# Tuning a minibinder against a Consotaella response regulator

The target is a response regulator receiver domain-containing protein from Consotaella.

Target sequence: MTSLNGITVFVVDDDPDVGDSFAAILEAEGATVATVDSARRARTLVSDRHRGCLLVDVHLGSESGFSLVAFLRERGIAMPVIFMTGSVLTAEIQAAARAASAVALVRKPMAGASIVDLILSCFEREELPPARVFPAR

Starting binder: LLFFDEFRKYRFSPRLEKIYRKQAKGLSDDALKKFERRLKRFLDFYSKLFGDDSDEELSPEDQERIDRAVEAFMKRVRRRL

In silico complex, binder last:
């Protein structure tokens, strides 16, 4: 089954194992996946796509994923975003994800929800729900 | 070669073992160690991503999805060795 057929996903994470892992999973579901290993490269490589989605690490070395997404929004890129983090979900991180109008904020690795289902939710005709937080477990 | 025993929620099929042998063929000792390390990290990552919430038996469709993802990961890593 190819639930993500016709969907493009940009995975922005500075850990190549994480990027390769998400790409393998999402490609097996039919997505076209572009992995990008830094915010700097993402600023030039990410483009607005029909049925596109951003999967962005909160921590991209010296730069935050939130500042990257803010930059992309200012350039008119409106694709839905899912933030991911390997760290504790502090109130500050949760507030930043909500301020960015993220579809979700998830810990790596995820527990309780499929990343595929989250990506599919980005393309329902209803307005996107408020950012959802999924604790690691 | 059976370090896959740590992948407890998913049955590693003979098909996946055959794919592993194909992807590992011809690798130097150092490359094989890197390949095995990355595969182990992926299996751990994947099991937590999809398998943590339910003890329900996997459907044949879910097993095939897992097999495709594992195969795709091995191919991506192999190209980078």
């Amino acid at each position: 089954m190819t639930s993500l057929n016709g969907i493009t996903v940009f995975v922005v994470d500075d850990d190549p194992d994480v990027g390769d892992s998400f790409a393998a999973i999402l490609e097996a579901e039919g997505a076209t996946v572009a992995t990008v290993d830094s915010a700097r490269r993402a600023r030039t490589l990410v483009s607005d796509r029909h049925r596109g989605c951003l999967l962005v690490d909160v921590h991209l070395g010296s730069e935050s994923g939130f500042s990257l997404v803010a930059f992309l929004r200012e350039r008119g890129i409106a694709m839905p975003v899912i933030f991911m983090t390997g760290s504790v979900l502090t109130a500050e991180i949760q507030a930043a994800a909500r301020a960015a109008s993220a579809v979700a904020l998830v810990r790596k690795p995820m527990a309780g929800a499929s990343i595929v289902d989250l990506i599919l939710s980005c393309f329902e005709r209803e307005e996107l729900p408020p950012a959802r937080v999924f604790p690691a477990r | 070669l059976l370090f896959f025993d740590e992948f407890r929620k998913y049955r590693f099929s003979p098909r996946l073992e055959k794919i592993y042998r194909k992807q590992a063929k011809g690798l130097s000792d150092d490359a094989l160690k890197k390949f095995e390390r990355r595969l182990k990290r992926f299996l751990d990552f994947y099991s937590k991503l999809f398998g943590d919430d339910s003890d329900e038996e996997l459907s044949p469709e879910d097993q095939e999805r897992i097999d495709r993802a594992v195969e795709a990961f091995m191919k991506r890593v192999r190209r980078r060795l």

All structures and binding effects here are computed predictions, not measurements.

## The contact faces of binder helices 2 and 3

Step 1 mutates the binder from A to L at position 69 and R to K at 76. Its predicted association with the target is strongly disfavored relative to the reference, the best design so far and initially the starting binder. In helix 3, A69 grazes target A24, I25 and A28, while R76 forms salt bridges with target D20 and E27. Lysine keeps the charge but has less reach, and leucine adds bulk. The variant cannot be placed reliably, so the cause stays open.

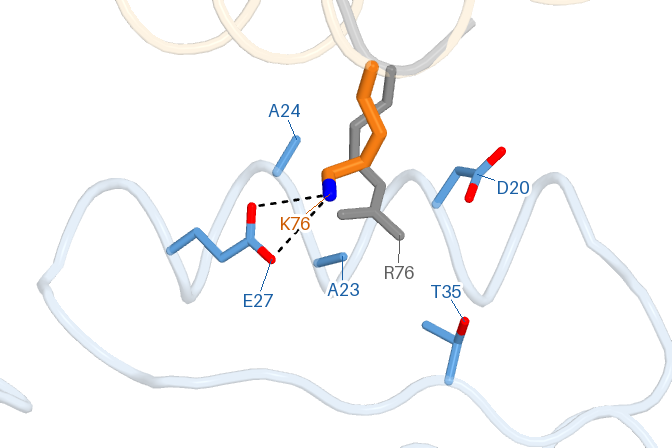
R to K at binder position 76 near target D20, A23 and E27, with the old side chain gray, the new one orange and target residues blue. Each close-up shows one of several predicted models, with close polar atoms joined by dashes; the text follows the consensus of the predictions, so the two can differ.

Step 2 changes F to N at position 42, K to L at 48, R to F at 68 and F to R at 73. The binder's modelled hold is much weaker, with no trustworthy pose. In the reference, F42 (helix 2) and F73 together cover target D20, S21, A24 and I25. Polar replacements plausibly spoil that packing, though K48's contact with target P109 and R68's hydrogen bond to the target A28 backbone are also at stake.

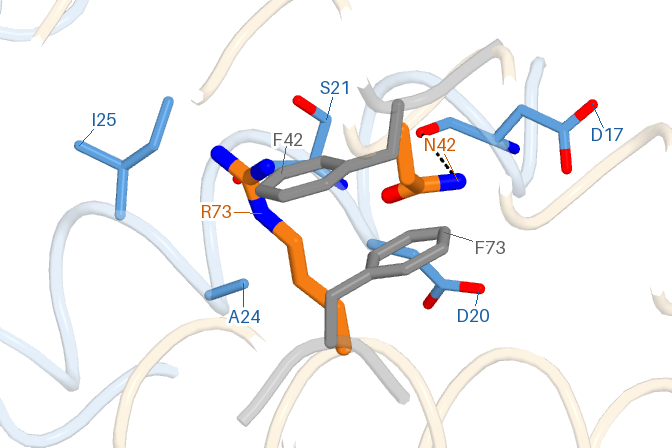
F to R at binder position 73 and F to N at 42, with target D20, S21, A24 and I25.

Step 3 makes Y to L at position 46, D to E at 53, R to I at 68 and R to Q at 76. The binder is expected to grip far more loosely than the reference, and its placement is uncertain. Neutral glutamine cannot reproduce R76's salt bridges, isoleucine lacks R68's hydrogen-bonding group, and leucine replaces a ring resting on target I25. Loop residue D53 has no steady contact to lose.

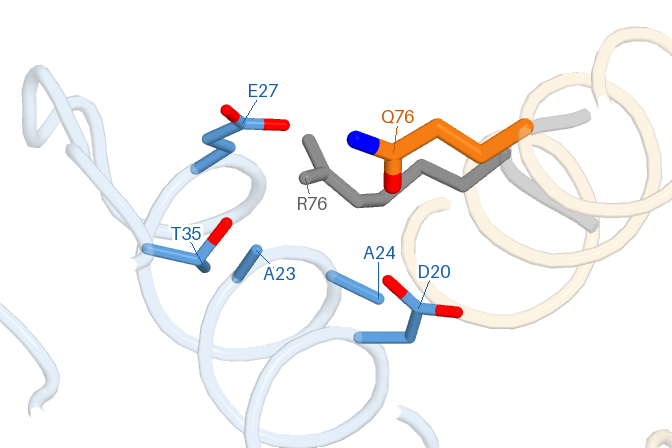
R to Q at binder position 76, with target D20, A23 and E27.

Step 4 introduces F to Y at position 45, Y to L at 46, R to Y at 65 and A to W at 69. The computed complex seems more loosely bound. Binder Y45 loses the contact with target F22, L46 only brushes target I25, and Y65 gives up a salt bridge to target E29. Binder W69 reaches both I25 and E29, but F50 leaves I25. The new contacts apparently do not repay the lost ones.

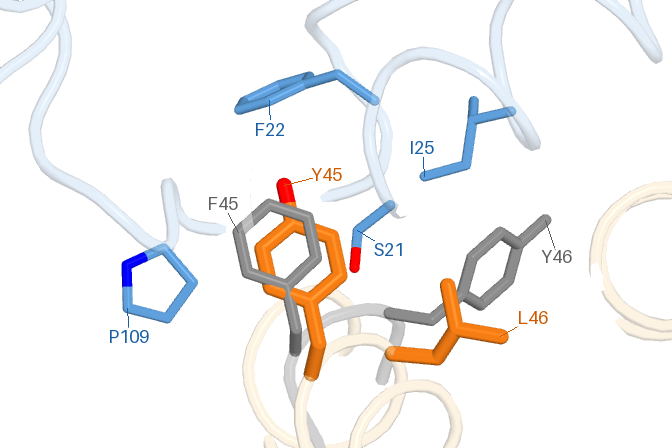
F to Y at binder position 45 and Y to L at 46, with target S21, F22, I25 and P109.

Step 5 changes Y to K at position 46, L to Y at 49, F to V at 73 and R to E at 76. Predicted association is heavily disfavored, and no dependable pose emerges. Glutamate would face the acidic target D20 and E27, a likely source of repulsion. The binder also loses two interface rings and alters the residue lying against target M110.

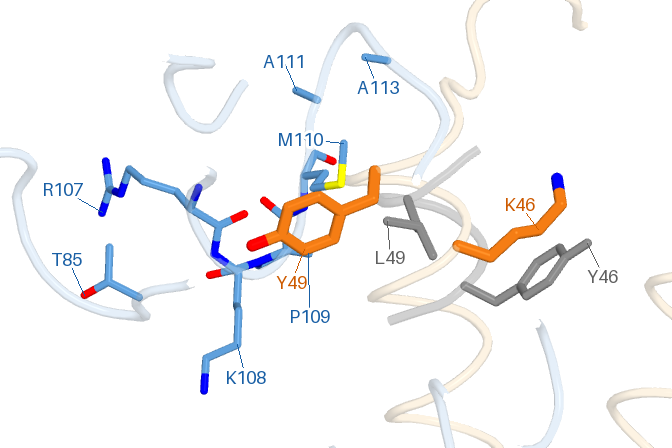
L to Y at binder position 49 and Y to K at 46, overlaid on the reference pose near target K108, P109 and M110.

Step 6 makes L to M at position 1, L to F at 49, F to Y at 50 and F to Y at 73. The modelled hold is essentially unchanged. Binder Y73 keeps the ring's packing and adds a hydrogen bond to target D17. F49 shifts from target M110 to A111, G112 and A113, while Y50 loses the contacts with target I25, S114 and V116. Gains and losses may cancel, with position 1 making no steady contact.

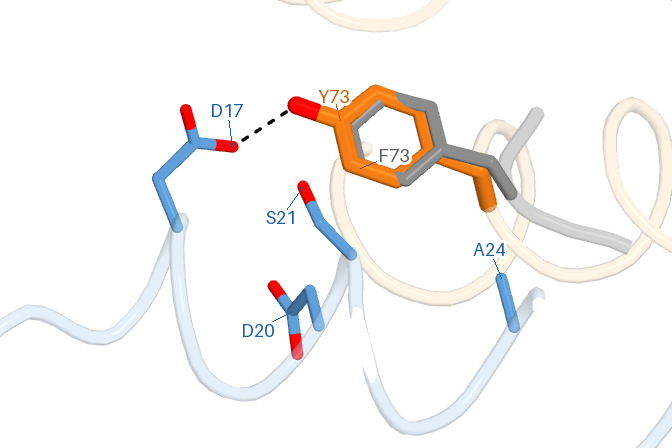
F to Y at binder position 73, with target D17, D20, S21 and A24.

Step 7 mutates F to S at position 50 and R to N at 65. The binder is predicted to grip more loosely than the reference. Serine is too small to replace F50's nonpolar packing, and asparagine cannot form R65's salt bridge with target E29. Without a reliable pose, these remain possible explanations.

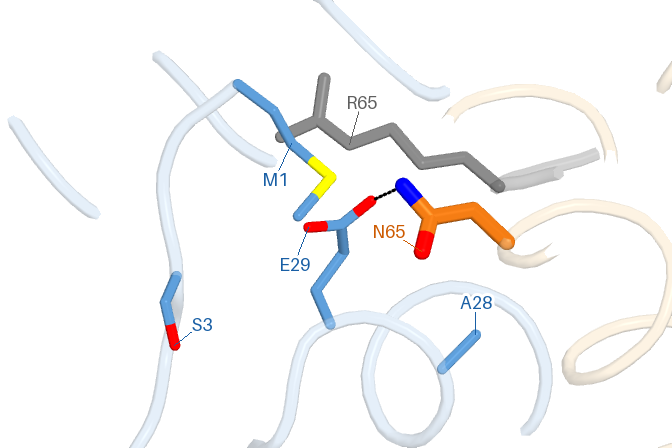
R to N at binder position 65, with target A28 and E29.

Step 8 changes D to P at position 29 and A to I at 72. The computed complex seems much more tightly bound, and this variant becomes the reference. In helix 3, A72 touches only target A24, whereas I72 also reaches E27 and A28, suggesting that the larger nonpolar side chain fills spare room. Binder position 29 makes no steady contact, but proline could influence helix 2, so the credit cannot be divided.

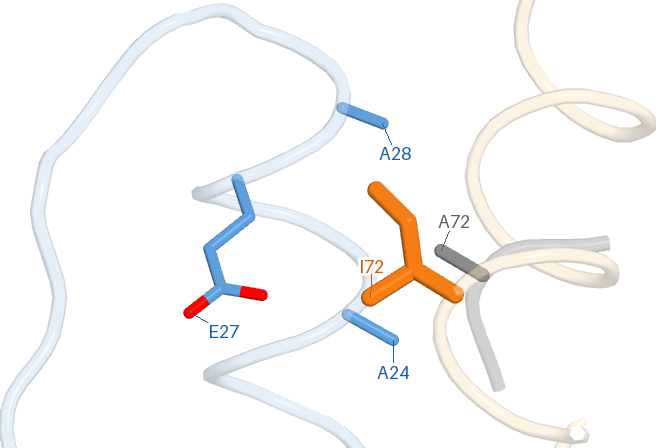
A to I at binder position 72, with target A24, E27 and A28.

## Aromatic packing and the polar rim

Step 9 introduces R to F at position 41, L to I at 49, R to M at 68 and F to D at 73. Predicted association is strongly disfavored relative to the new reference, and the binding mode is unresolved. Phenylalanine cannot keep R41's salt bridge to target D17, and aspartate would put a negative charge beside target D20. Isoleucine also reshapes a side chain that now rests on target F22 and I115.

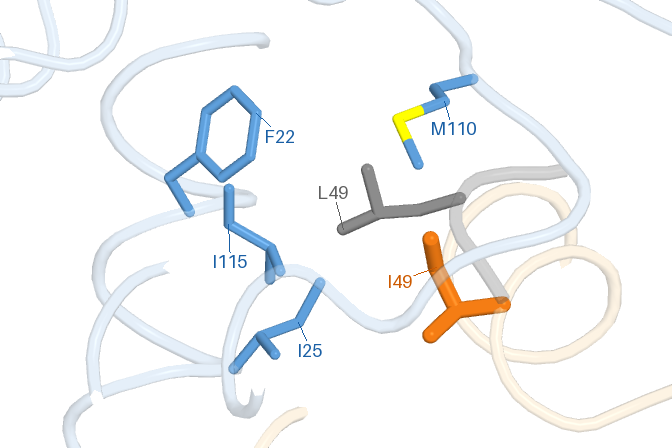
L to I at binder position 49, overlaid on the reference pose with target F22, M110 and I115.

Step 10 makes Y to M at position 46, F to Y at 50, R to N at 65 and F to Y at 73. The expected hold stays about the same. Binder M46 still contacts target I25, and Y73 again hydrogen-bonds to target D17. That bond may offset Y50 leaving target I25 and S114, and N65 forfeiting the salt bridge to target E29.

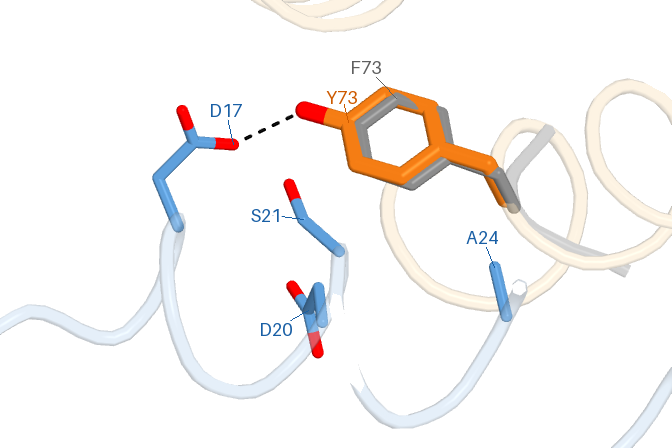
F to Y at binder position 73, beside target D17, D20, S21 and A24.

Step 11 changes F to I at position 4 and F to Y at 50. The binder is modelled to grip more loosely than the reference. Position 4 has no steady target contact. Binder Y50 trades target I25 and S114 for G112, and neighboring L49 loses target F22 and I115. Tyrosine has left I25 in every variant carrying it at 50, suggesting that its hydroxyl suits this nonpolar patch poorly.

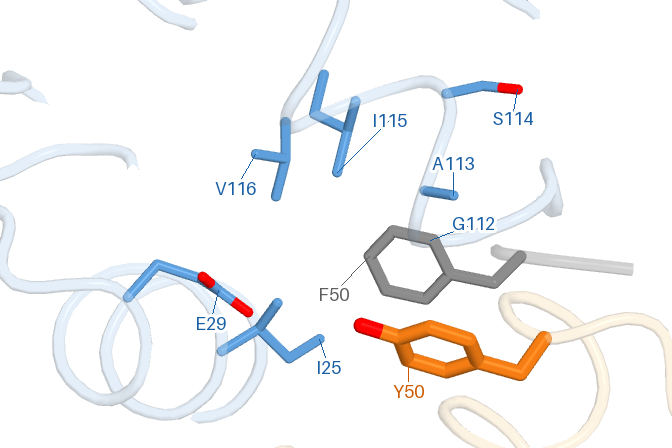
F to Y at binder position 50, with target I25, G112, S114 and I115.

Step 12 mutates R to Y at position 68 and R to E at 80. The predicted complex seems more loosely bound. Binder Y68 lies against target A28 without arginine's hydrogen bond to its backbone. Near the end of helix 3, E80 turns a salt bridge with target D20 into a close approach of like charges, which probably costs binding.

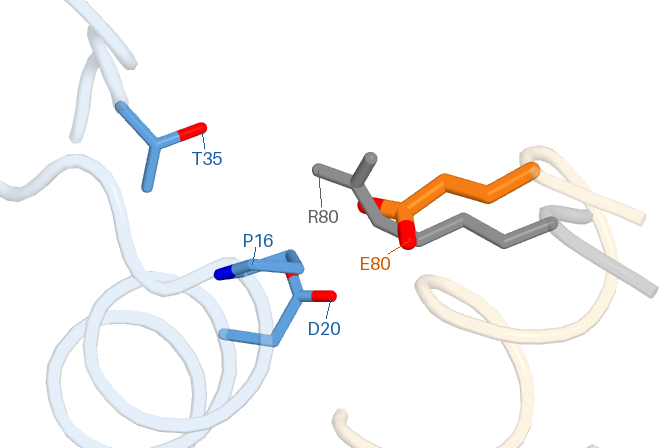
R to E at binder position 80, with target P16, D20 and T35.

Step 13 makes F to E at position 42, R to N at 68, F to I at 73 and R to F at 80. Computed association is heavily disfavored, with no convincing placement. A charge replaces the ring covering target S21, A24 and I25, the neighboring ring goes too, and F80 cannot pair with target D20. Any of these could contribute.

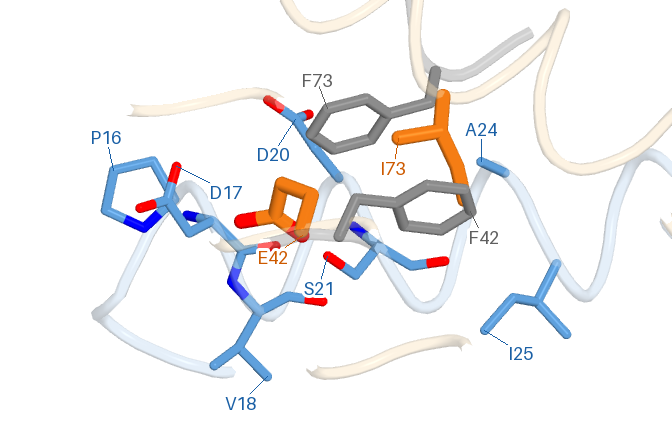
F to E at binder position 42 and F to I at 73, overlaid on the reference pose with target S21, A24 and I25.

Step 14 changes K to A at position 48, L to F at 49, F to Y at 73 and R to Q at 80. The predicted hold is stronger, so all four mutations join the reference. Binder A48 still touches target P109, and its backbone and that of S47 now hydrogen-bond to target R137. F49 keeps target F22 while exchanging I115 for K108 and M110. Y73 adds its bond to target D17, and Q80 replaces the salt bridge to target D20 with a hydrogen bond. Unlike steps 6 and 10, this step combines Y73 with F50, which may matter, although no mutation is isolated.

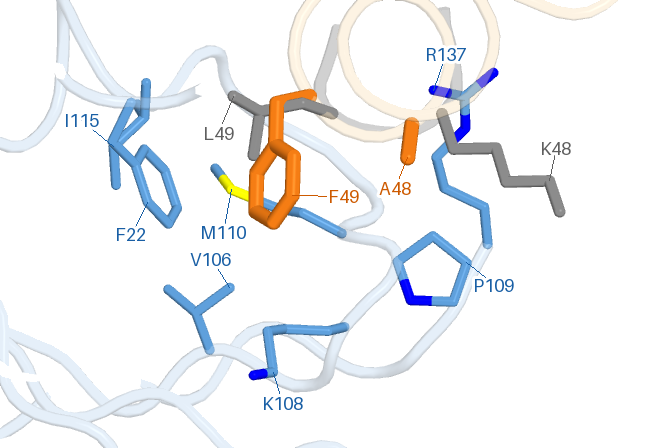
L to F at binder position 49 and K to A at 48, with target F22, K108, P109, M110 and R137.

## The end of helix 2 and positions beyond the interface

Step 15 introduces F to Y at position 3 and F to L at 35. The binder is expected to grip about as tightly as the reference, which is retained. Neither position, in the opening loop or in helix 2, contacts the target steadily before or after.

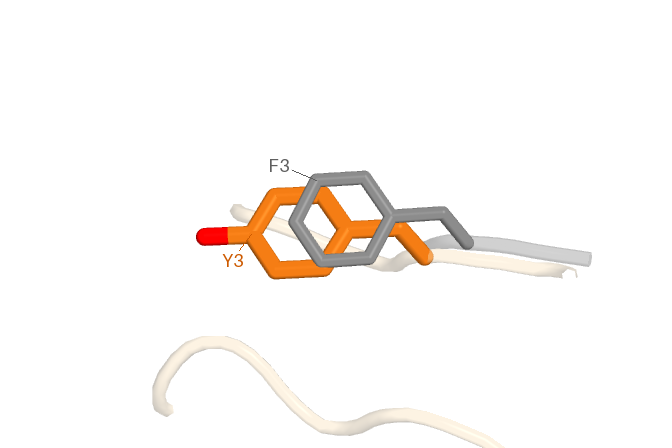
F to Y at binder position 3, with no target residue close enough to draw.

Step 16 mutates L to I at position 2 and Y to F at 46. The modelled complex seems more loosely bound. Position 2 makes no steady contact, and F46 rests on target I25 just as tyrosine does, so the local contacts do not explain the result. Nearby, binder S47 and A48 lose their backbone bonds to target R137 and F45 leaves target V18, hinting at a shift of helix 2.

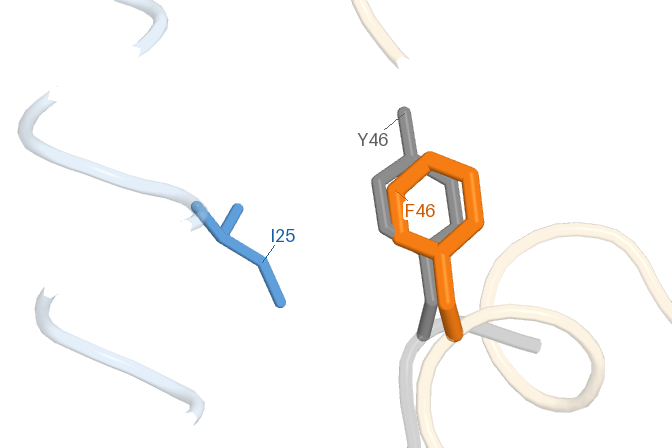
Y to F at binder position 46, with target I25.

Step 17 makes I to L at position 19, S to Y at 47, D to Q at 62 and Q to R at 80. Predicted association is disfavored relative to the reference. Binder R80 restores the salt bridge to target D20, Y47 keeps the backbone bond to target R137, and positions 19 and 62 make no steady contact. Binder F45 loses target V18, but otherwise the contacts offer little explanation.

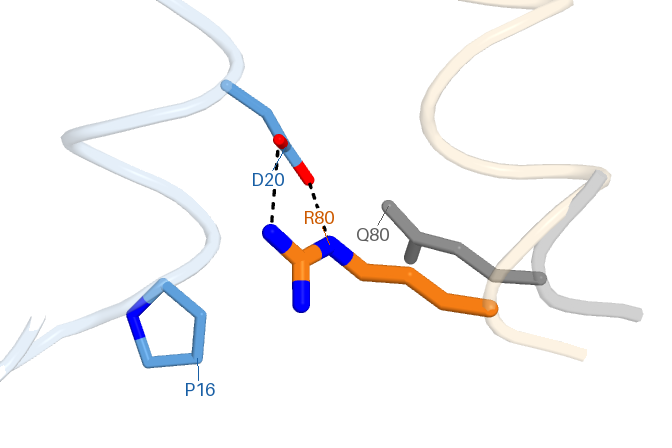
Q to R at binder position 80, with target P16 and D20.

Step 18 changes F to R at position 45, S to P at 47, A to S at 48 and F to L at 49. The computed hold is weaker. Binder R45 abandons target V18, S21, F22 and I25, L49 has no steady partner, and positions 47 and 48 lose their bonds to target R137. A charge in the nonpolar patch and a proline within the helix plausibly loosen this whole stretch.

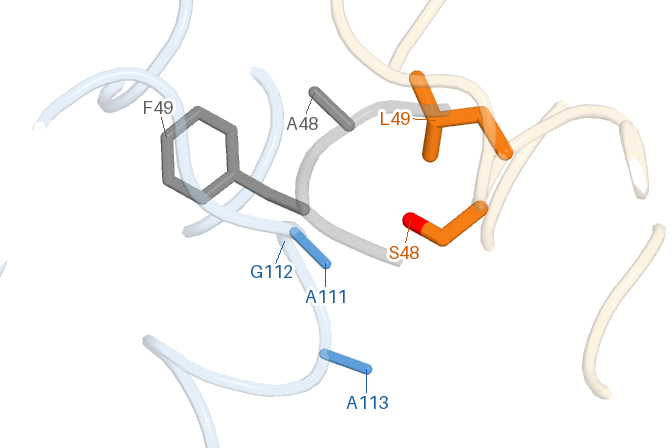
F to L at binder position 49 and A to S at 48, with the old binder overlaid on the new pose near target A111, G112 and A113.

## The interface as a whole

The best design is that of step 14, which also carries the mutations of step 8. It is predicted to bind far more strongly than the starting binder, with a confidently modelled interface.

Final binder: LLFFDEFRKYRFSPRLEKIYRKQAKGLSPDALKKFERRLKRFLDFYSAFFGDDSDEELSPEDQERIDRAVEIYMKRVRRQL

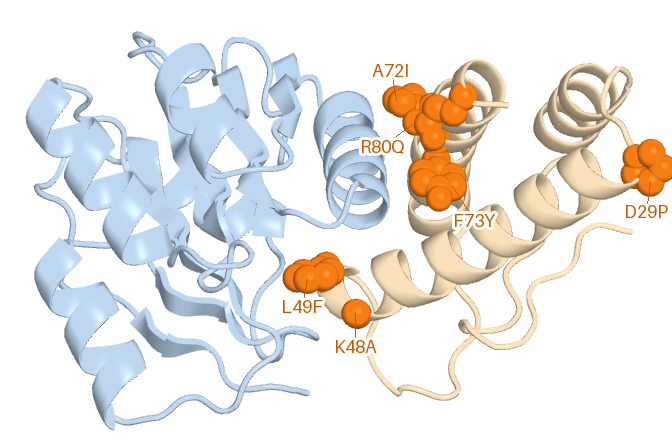
The final complex, with the target pale blue, the binder pale orange and side chains that differ from the start as orange spheres.

The predictions favor a nonpolar core around target F22, A24 and I25, supplied by binder F42, F45, Y46, F49 and F50. On helix 3, they favor a larger aliphatic side chain at 72, tested only alongside P29, and an aromatic ring at 73, where tyrosine can also reach target D17.

Around that core, they favor positive or hydrogen-bonding partners: binder R38 for target D17 and D20, R76 and Q80 for D20, R65 for E29, and R68 for the A28 backbone. The end of helix 2, with small residues at 47 and 48, and the following loop engage target R137.

They disfavor acidic side chains near target D20, charged or small polar replacements for the core rings, and probably tyrosine at binder position 50. Because every step combines mutations, these single-position preferences remain inferences.